Side-chain substitutions in a nanobody designed against a molybdopterin synthase sulfur carrier subunit

Target, the molybdopterin synthase sulfur carrier subunit from Micrococcales: MATVTVRYFAAARAAAGGLDQETVEADTPESAFAALVATHGPELARVVGISSYLLDGVSLSREALGERVVGAVRIDVLPPFAGG

Starting nanobody (VHH): QVQLVESGGGLVQAGDSLRLSCAASGRTSSLQTMAWFRQAPGKEREFVAAINLSSGSTYYADSVRGRFTISKDNAKNTVNLRMNSLKSEDTAIYYCAAANYWPFGLYNEPGEYDYWGQGTQVTVSS

Predicted complex (target, then binder):
Amino acid sequence: MATVTVRYFAAARAAAGGLDQETVEADTPESAFAALVATHGPELARVVGISSYLLDGVSLSREALGERVVGAVRIDVLPPFAGG
Amino acid sequence: QVQLVESGGGLVQAGDSLRLSCAASGRTSSLQTMAWFRQAPGKEREFVAAINLSSGSTYYADSVRGRFTISKDNAKNTVNLRMNSLKSEDTAIYYCAAANYWPFGLYNEPGEYDYWGQGTQVTVSS
Repeated sequence: MATVTVRYFAAARAAAGGLDQETVEADTPESAFAALVATHGPELARVVGISSYLLDGVSLSREALGERVVGAVRIDVLPPFAGG
Repeated sequence: QVQLVESGGGLVQAGDSLRLSCAASGRTSSLQTMAWFRQAPGKEREFVAAINLSSGSTYYADSVRGRFTISKDNAKNTVNLRMNSLKSEDTAIYYCAAANYWPFGLYNEPGEYDYWGQGTQVTVSS
């Protein structure tokens, strides 16, 4: 179980009700996101799901979202550039 | 954009096994989730199984856990549903669904899926 602080940028902040960040207890980044999606709803799922991520400032791949984290960590959610 | 084509449905006896396949074509490189839903006559479409294509993690409805297996095969863009120990209550049209993101805890919600196949009929007799 880790203390996970998720920082929201751009569209992710809008989908999280305007919050800049939230903290949850979770074992993995994926379970942290699942808890936040349960709070905020499907728009957050879509935005977070298409975003890139940093774990304590280091690139975190989608394949690694299921890996355990420990202690206190920060995840930045960086939505892609909107085309158009 | 993405087309999904199910195959492998048919008429079988209770206790039999059956394997469904879903082939994805078009802009498939961005797909992150594939899933199976089913719909029996007069009922709402219900979740069967999902796979996170990036992590390989799989999720199942309670009614099929231990009997059905969702898997991504080596040919990429194809997802299979192996159905063992089939029961009459498994009779339904089985739909493949896909999305460009992993919906986390909402993987069992049809509204999270952007692409749908036309379905394949599975009928389990007796």

The site is a mostly helical face of the target. It combines a nonpolar patch (Phe33, Ala34, Val37, Pro42, Ala45, Val48, Gly49 and Ile50) with the charged residues Glu30, Arg46, Arg62 and Glu63. The nanobody initially meets it through CDR2 and CDR3. Numbering is sequential along each chain and follows no antibody scheme. All structures and outcomes here come from computation, and none reflects a measured affinity. Each candidate is built from and compared with the incumbent, the best design up to that point.

The first candidate carries Tyr101Phe in CDR3 and is expected to be a much weaker binder. Tyr101 lies against the target's Ala45, Arg46 and Gly49, whereas the Phe variant cannot be placed reliably on the target. Only a hydroxyl is removed, which suggests that a polar ring tip matters here, although the contacts reveal no hydrogen bond to explain it.

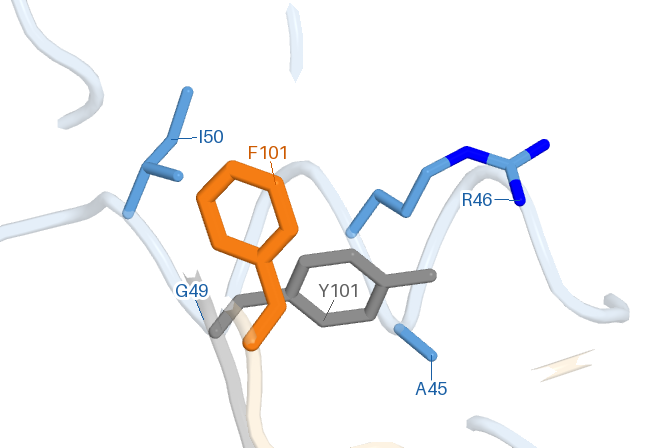
Tyr101Phe beside Ala45, Arg46, Gly49 and Ile50, with the old side chain gray, the new one orange and target residues blue. The close-ups each come from a single predicted structure, whose polar contacts are dashed; some don't hold up in repeat predictions, and the text doesn't count them.

With Leu106Pro, also in CDR3, the modelled interface deteriorates sharply. Leu106 covers the target's Val37 and Pro42, and no dependable arrangement of the complex remains without it. Proline has a shorter reach and restricts the backbone, so it may both uncover this nonpolar surface and distort the loop.

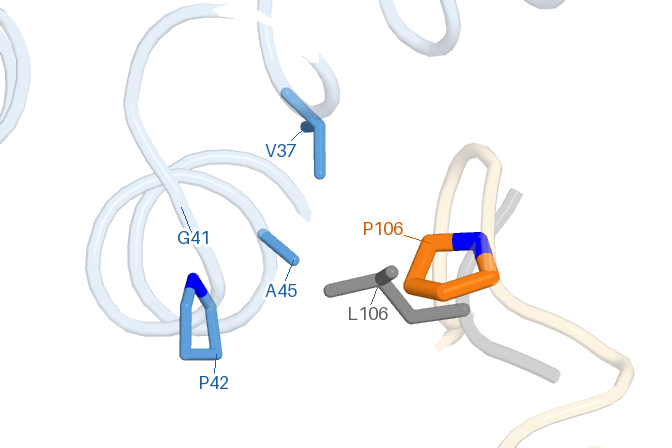
Leu106Pro near target Val37, Gly41, Pro42 and Ala45.

Combining Trp102Lys, Pro103Ile, Gly105Leu and Asp114Glu in CDR3 is predicted to impair binding severely. In the incumbent, Trp102 hydrogen-bonds to the target's Glu30, Pro103 grazes Val37 and Ala45, Gly105 grazes Ala34, and Asp114 forms a salt bridge with Arg46. The variant's position is uncertain. Replacing both a proline and a glycine could reshape the loop, but no single substitution can be blamed.

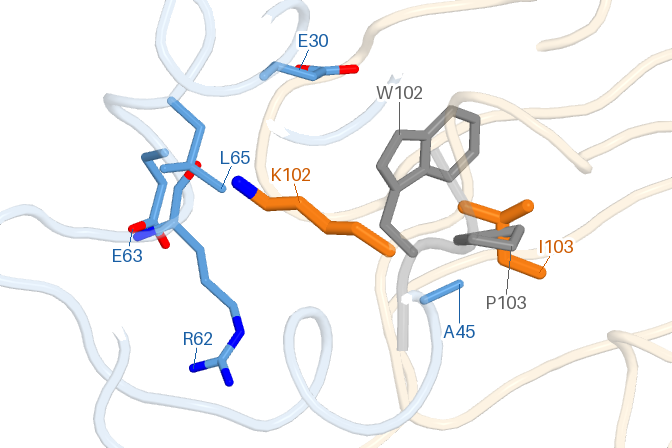
Trp102Lys and Pro103Ile laid onto the earlier design's pose, with target Glu30, Ala45, Arg62, Glu63 and Leu65.

Ser54Asp in CDR2 makes the nanobody far less likely to bind, by the model. Ser54 rests against the target's Arg62 and Glu63, and the Asp variant finds no convincing fit. A carboxylate could in principle pair with Arg62, but it would also approach Glu63, so a small neutral side chain probably suits this spot better.

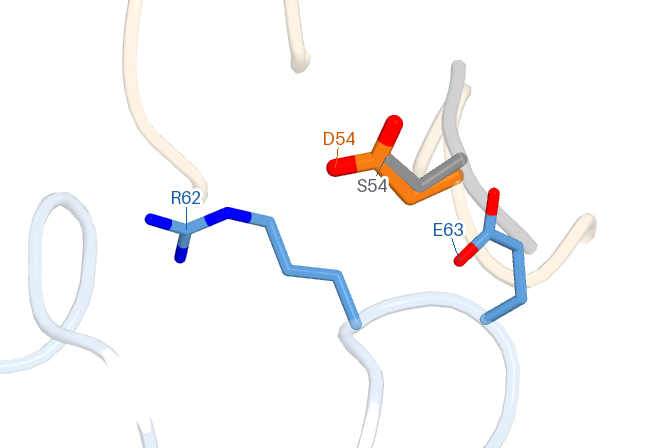
Ser54Asp next to target Arg62 and Glu63.

The CDR3 substitution Phe104Leu is predicted to be very harmful. Phe104 sits at the center of the site, touching the target's Glu30, Phe33, Ala34, Val37, Ala45, Val48 and Gly49. With leucine, the model no longer settles on a binding mode. Leucine is hydrophobic but smaller and not flat, so this hollow appears to select for shape as well as nonpolar character.

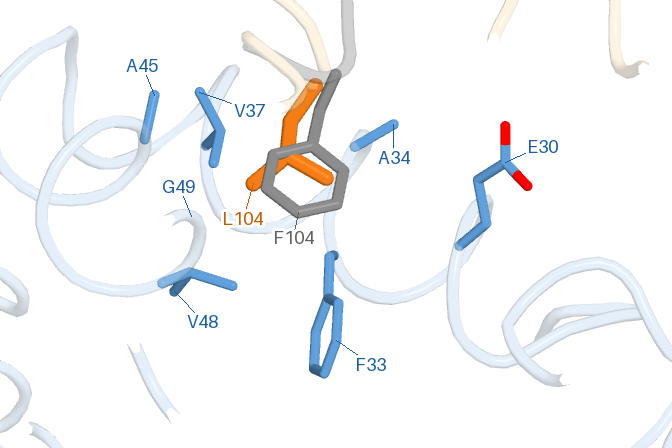
Phe104Leu among target Glu30, Phe33, Ala34, Val37, Ala45, Val48 and Gly49.

A candidate with Ser54Trp and Tyr59Ser in CDR2, plus Asn100Met and Phe104Arg in CDR3, is expected to bind much more weakly. It adds bulk beside the target's Arg62 and Glu63, removes the tyrosine that hydrogen-bonds to Glu30, and replaces an asparagine that lightly touches Ile50. No trustworthy complex emerges. A charge in the nonpolar hollow that held Phe104 is a plausible cause, though its effect is not isolated.

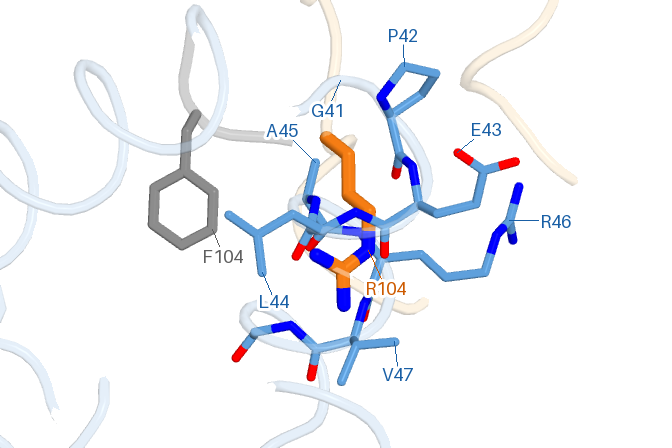
Phe104Arg laid onto the earlier design's pose, with the target stretch from Gly41 to Val48.

When Leu31Ile in CDR1 joins Leu106Ile, Tyr107Asp and Tyr113Phe in CDR3, the modelled interface deteriorates greatly and the nanobody's placement becomes unreliable. Of the original residues, only Leu106 consistently touches the target, at Val37 and Pro42. Isoleucine branches closer to the backbone and may fit there poorly, but the other substitutions could equally disturb the support for the loops.

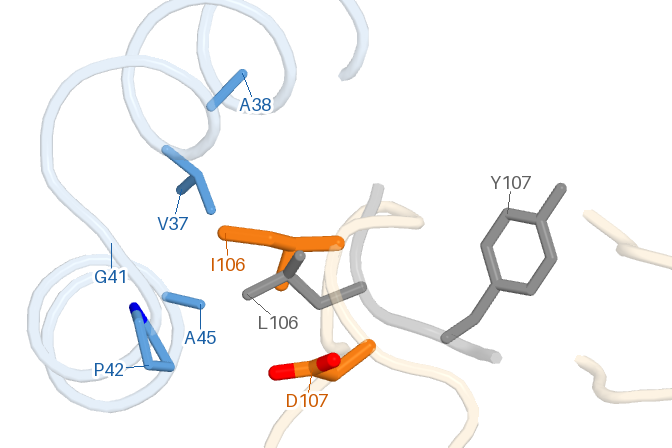
Leu106Ile and Tyr107Asp, with target Val37, Ala38, Gly41, Pro42 and Ala45.

Gly105Pro alone is predicted to impair binding severely. Gly105 only brushes the target's Ala34, yet the Pro variant has no well-defined position on the target. This residue links Phe104 and Leu106, and the backbone freedom or small size of glycine may be what lets both neighbors reach the surface.

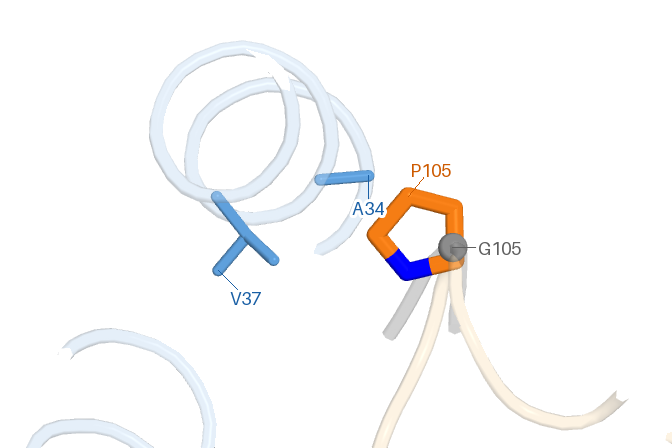
Gly105Pro laid onto the earlier design's pose, near target Ala34 and Val37.

Ser54Gly gives a nanobody that is expected to be a weaker binder, though the loss is smaller than with Asp. Contact with the target's Arg62 and Glu63 becomes marginal. Elsewhere, the binder's Trp102 gains close contact with Glu30 while Phe104 loses it. Serine seems to provide useful contact without introducing a charge, and the starting design remains the incumbent.

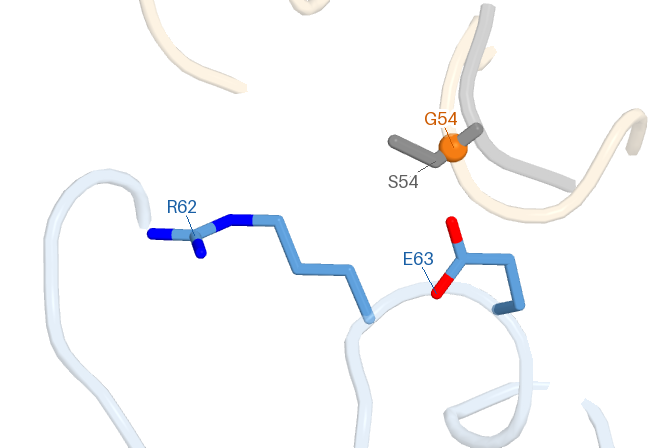
Ser54Gly next to target Arg62 and Glu63.

Together, Asn52Asp and Ser54Gly in CDR2 and Tyr101Arg and Leu106Met in CDR3 make binding far less likely, by the model. Asn52 lies at the edge of the target's Glu30, and Tyr101 against Arg46, so their replacements could each meet a like charge. Ser54Gly is already unfavorable alone, and Leu106Met alters the side chain covering Val37 and Pro42. The variant cannot be docked with confidence, and the causes cannot be separated.

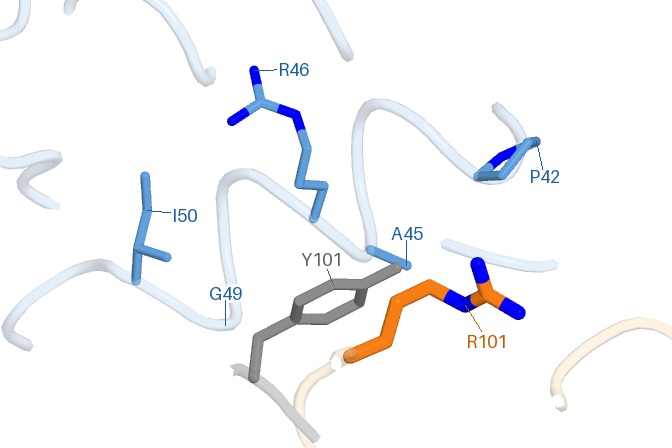
Tyr101Arg, with target Pro42, Ala45, Arg46, Gly49 and Ile50.

Asp114Gln in CDR3 is predicted to improve binding. Asp114 forms a salt bridge with the target's Arg46, whereas Gln114 makes no persistent contact with the target, so the contacts do not explain the gain. Exposed salt bridges often contribute little because both partners are well solvated when apart, and this one appears dispensable. The candidate becomes the incumbent, and Gln114 is carried forward.

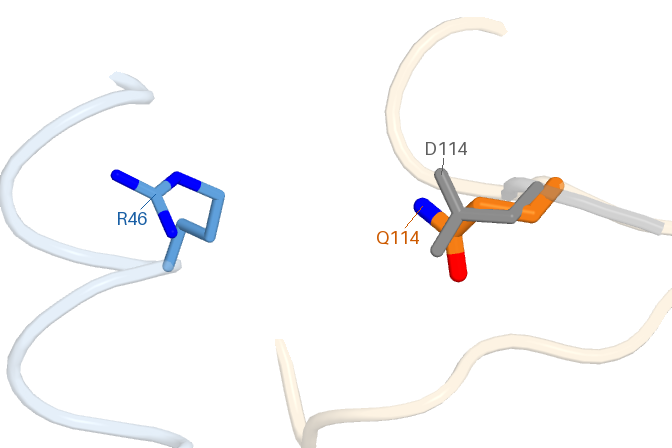
Asp114Gln and target Arg46.

On this background, Glu112Leu in CDR3 is predicted to be very harmful. Glu112 skims the target's Pro42 and Ala45, while Leu112 settles against Pro42 alone. The closer nonpolar contact does not account for the loss. Glutamate may help organize the loop or complement the charge of the nearby target Arg46, but neither role is established.

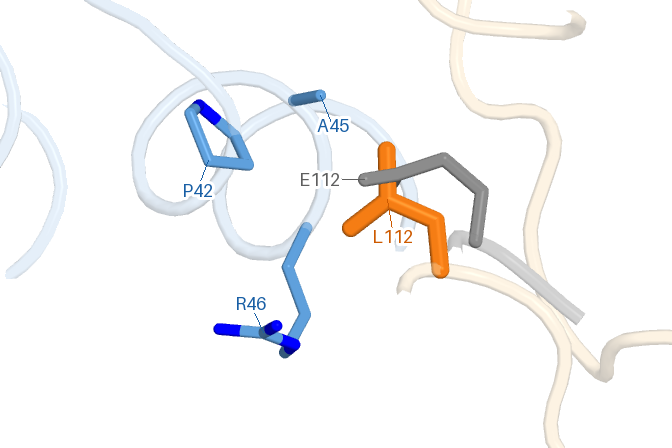
Glu112Leu near target Pro42, Ala45 and Arg46.

With Phe104Ile, the modelled interface deteriorates drastically. The ring's broad contact with the target's Phe33, Val37, Val48 and their neighbors gives way to an uncertain complex. As with leucine, a branched aliphatic side chain seems unable to stand in for the flat aromatic ring.

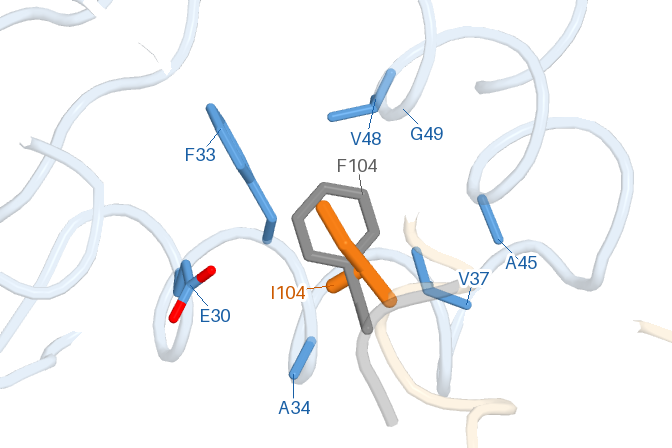
Phe104Ile among target Glu30, Phe33, Ala34, Val37, Ala45, Val48 and Gly49.

Asn52Tyr and Ser55Trp in CDR2, combined with Gly105Val and Leu106Trp in CDR3, are expected to give a much weaker binder. Asn52 and Ser55 lie just within reach of the target's Glu30, Gly105 is beside Ala34, and Leu106 covers Val37 and Pro42. Every replacement is larger, and the variant has no credible placement. Crowding is a reasonable inference, but it cannot be assigned to one position.

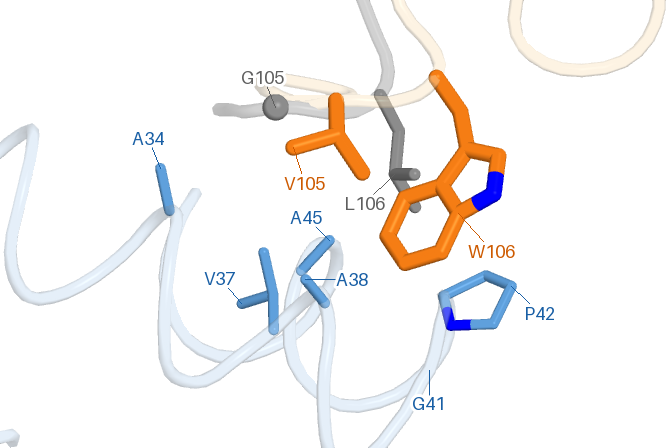
Leu106Trp and Gly105Val, with target Ala34, Val37, Ala38, Gly41, Pro42 and Ala45.

With Ser29Phe in CDR1, Ser57Arg in CDR2, and Ala99Leu and Gln114Ala in CDR3, the modelled interface improves. Ser57 has no lasting contact with the target, whereas Arg57 forms a salt bridge with Glu30, which already accepts hydrogen bonds from the binder's Tyr59 and Trp102. Positions 29, 99 and 114 make no stable target contact before or after. The salt bridge is the most visible explanation, though no variant tests it alone. This candidate becomes the incumbent with all four substitutions.

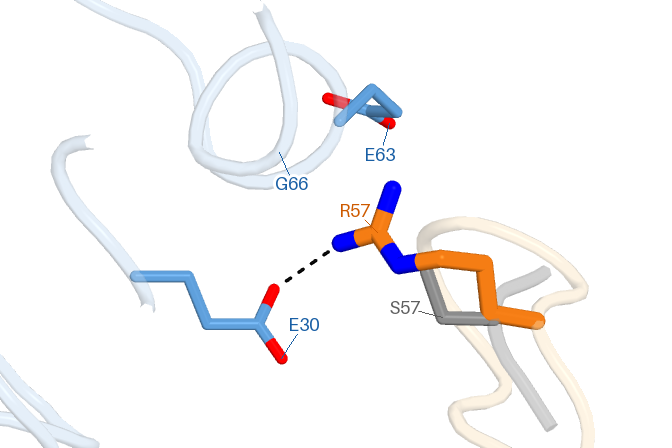
Ser57Arg, with target Glu30, Glu63 and Gly66.

Adding Asn52Phe and Tyr59Phe in CDR2 with Tyr101Trp and Phe104Tyr in CDR3 is predicted to impair binding greatly, and leaves the complex unresolved. Phe52 brings a bulky ring near the target's Glu30, and Phe59 lacks the hydroxyl that bonds to it. Trp101 enlarges a side chain that now touches Ala45, Arg46, Gly49 and Ile50, while Tyr104 brings a hydroxyl to the nonpolar hollow. Any of these could contribute, and none is retained.

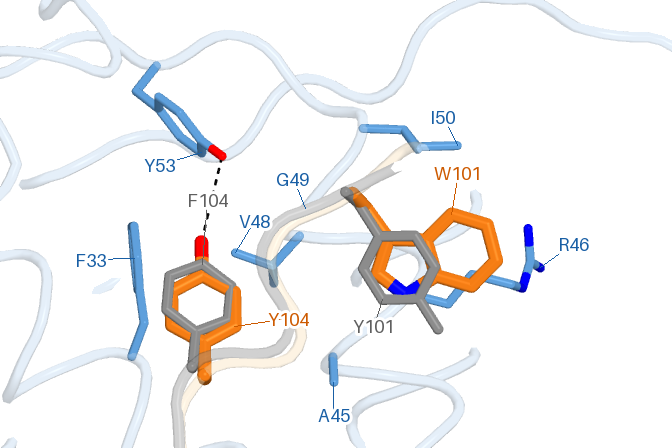
Phe104Tyr and Tyr101Trp, with target Phe33, Ala45, Arg46, Val48, Gly49, Ile50 and Tyr53.

The best design overall differs from the start by Ser29Phe, Ser57Arg, Ala99Leu and Asp114Ala, the last reached by way of Gln. It is expected to be a much stronger binder than the starting nanobody, and its interface is modelled with confidence.

Final sequence: QVQLVESGGGLVQAGDSLRLSCAASGRTFSLQTMAWFRQAPGKEREFVAAINLSSGRTYYADSVRGRFTISKDNAKNTVNLRMNSLKSEDTAIYYCAALNYWPFGLYNEPGEYAYWGQGTQVTVSS

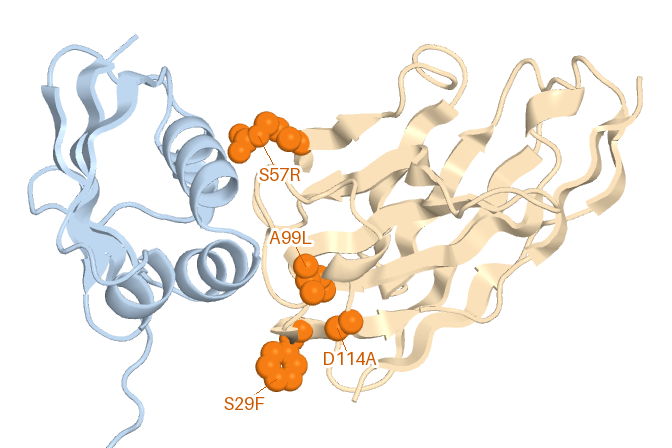
The whole final complex, with the target pale blue, the binder pale orange and side chains that differ from the start as orange spheres.

For this target, the predictions favor a CDR3 that fits the nonpolar patch closely. Binder position 104 calls for phenylalanine in the hollow around the target's Phe33, Val37 and Val48, and Leu106 should cover Val37 and Pro42, with Gly105 linking the two. Position 101 favors tyrosine, hydroxyl included, along the target's Ala45 to Ile50. Beside this patch, the target's Glu30 is best met by hydrogen-bond donors and a positive charge, supplied by the binder's Tyr59, Trp102 and Arg57, although their individual contributions are untested. Position 54 favors a small, neutral serine against the target's Arg62 and Glu63, while position 114 can be neutral and need not pair with Arg46.

The predictions argue against aliphatic replacements for the binder's Phe104, phenylalanine at 101, proline at 105 or 106, aspartate or glycine at 54, and leucine in place of Glu112. Added bulk at residues already touching the target also fares poorly, though that evidence comes from combined substitutions.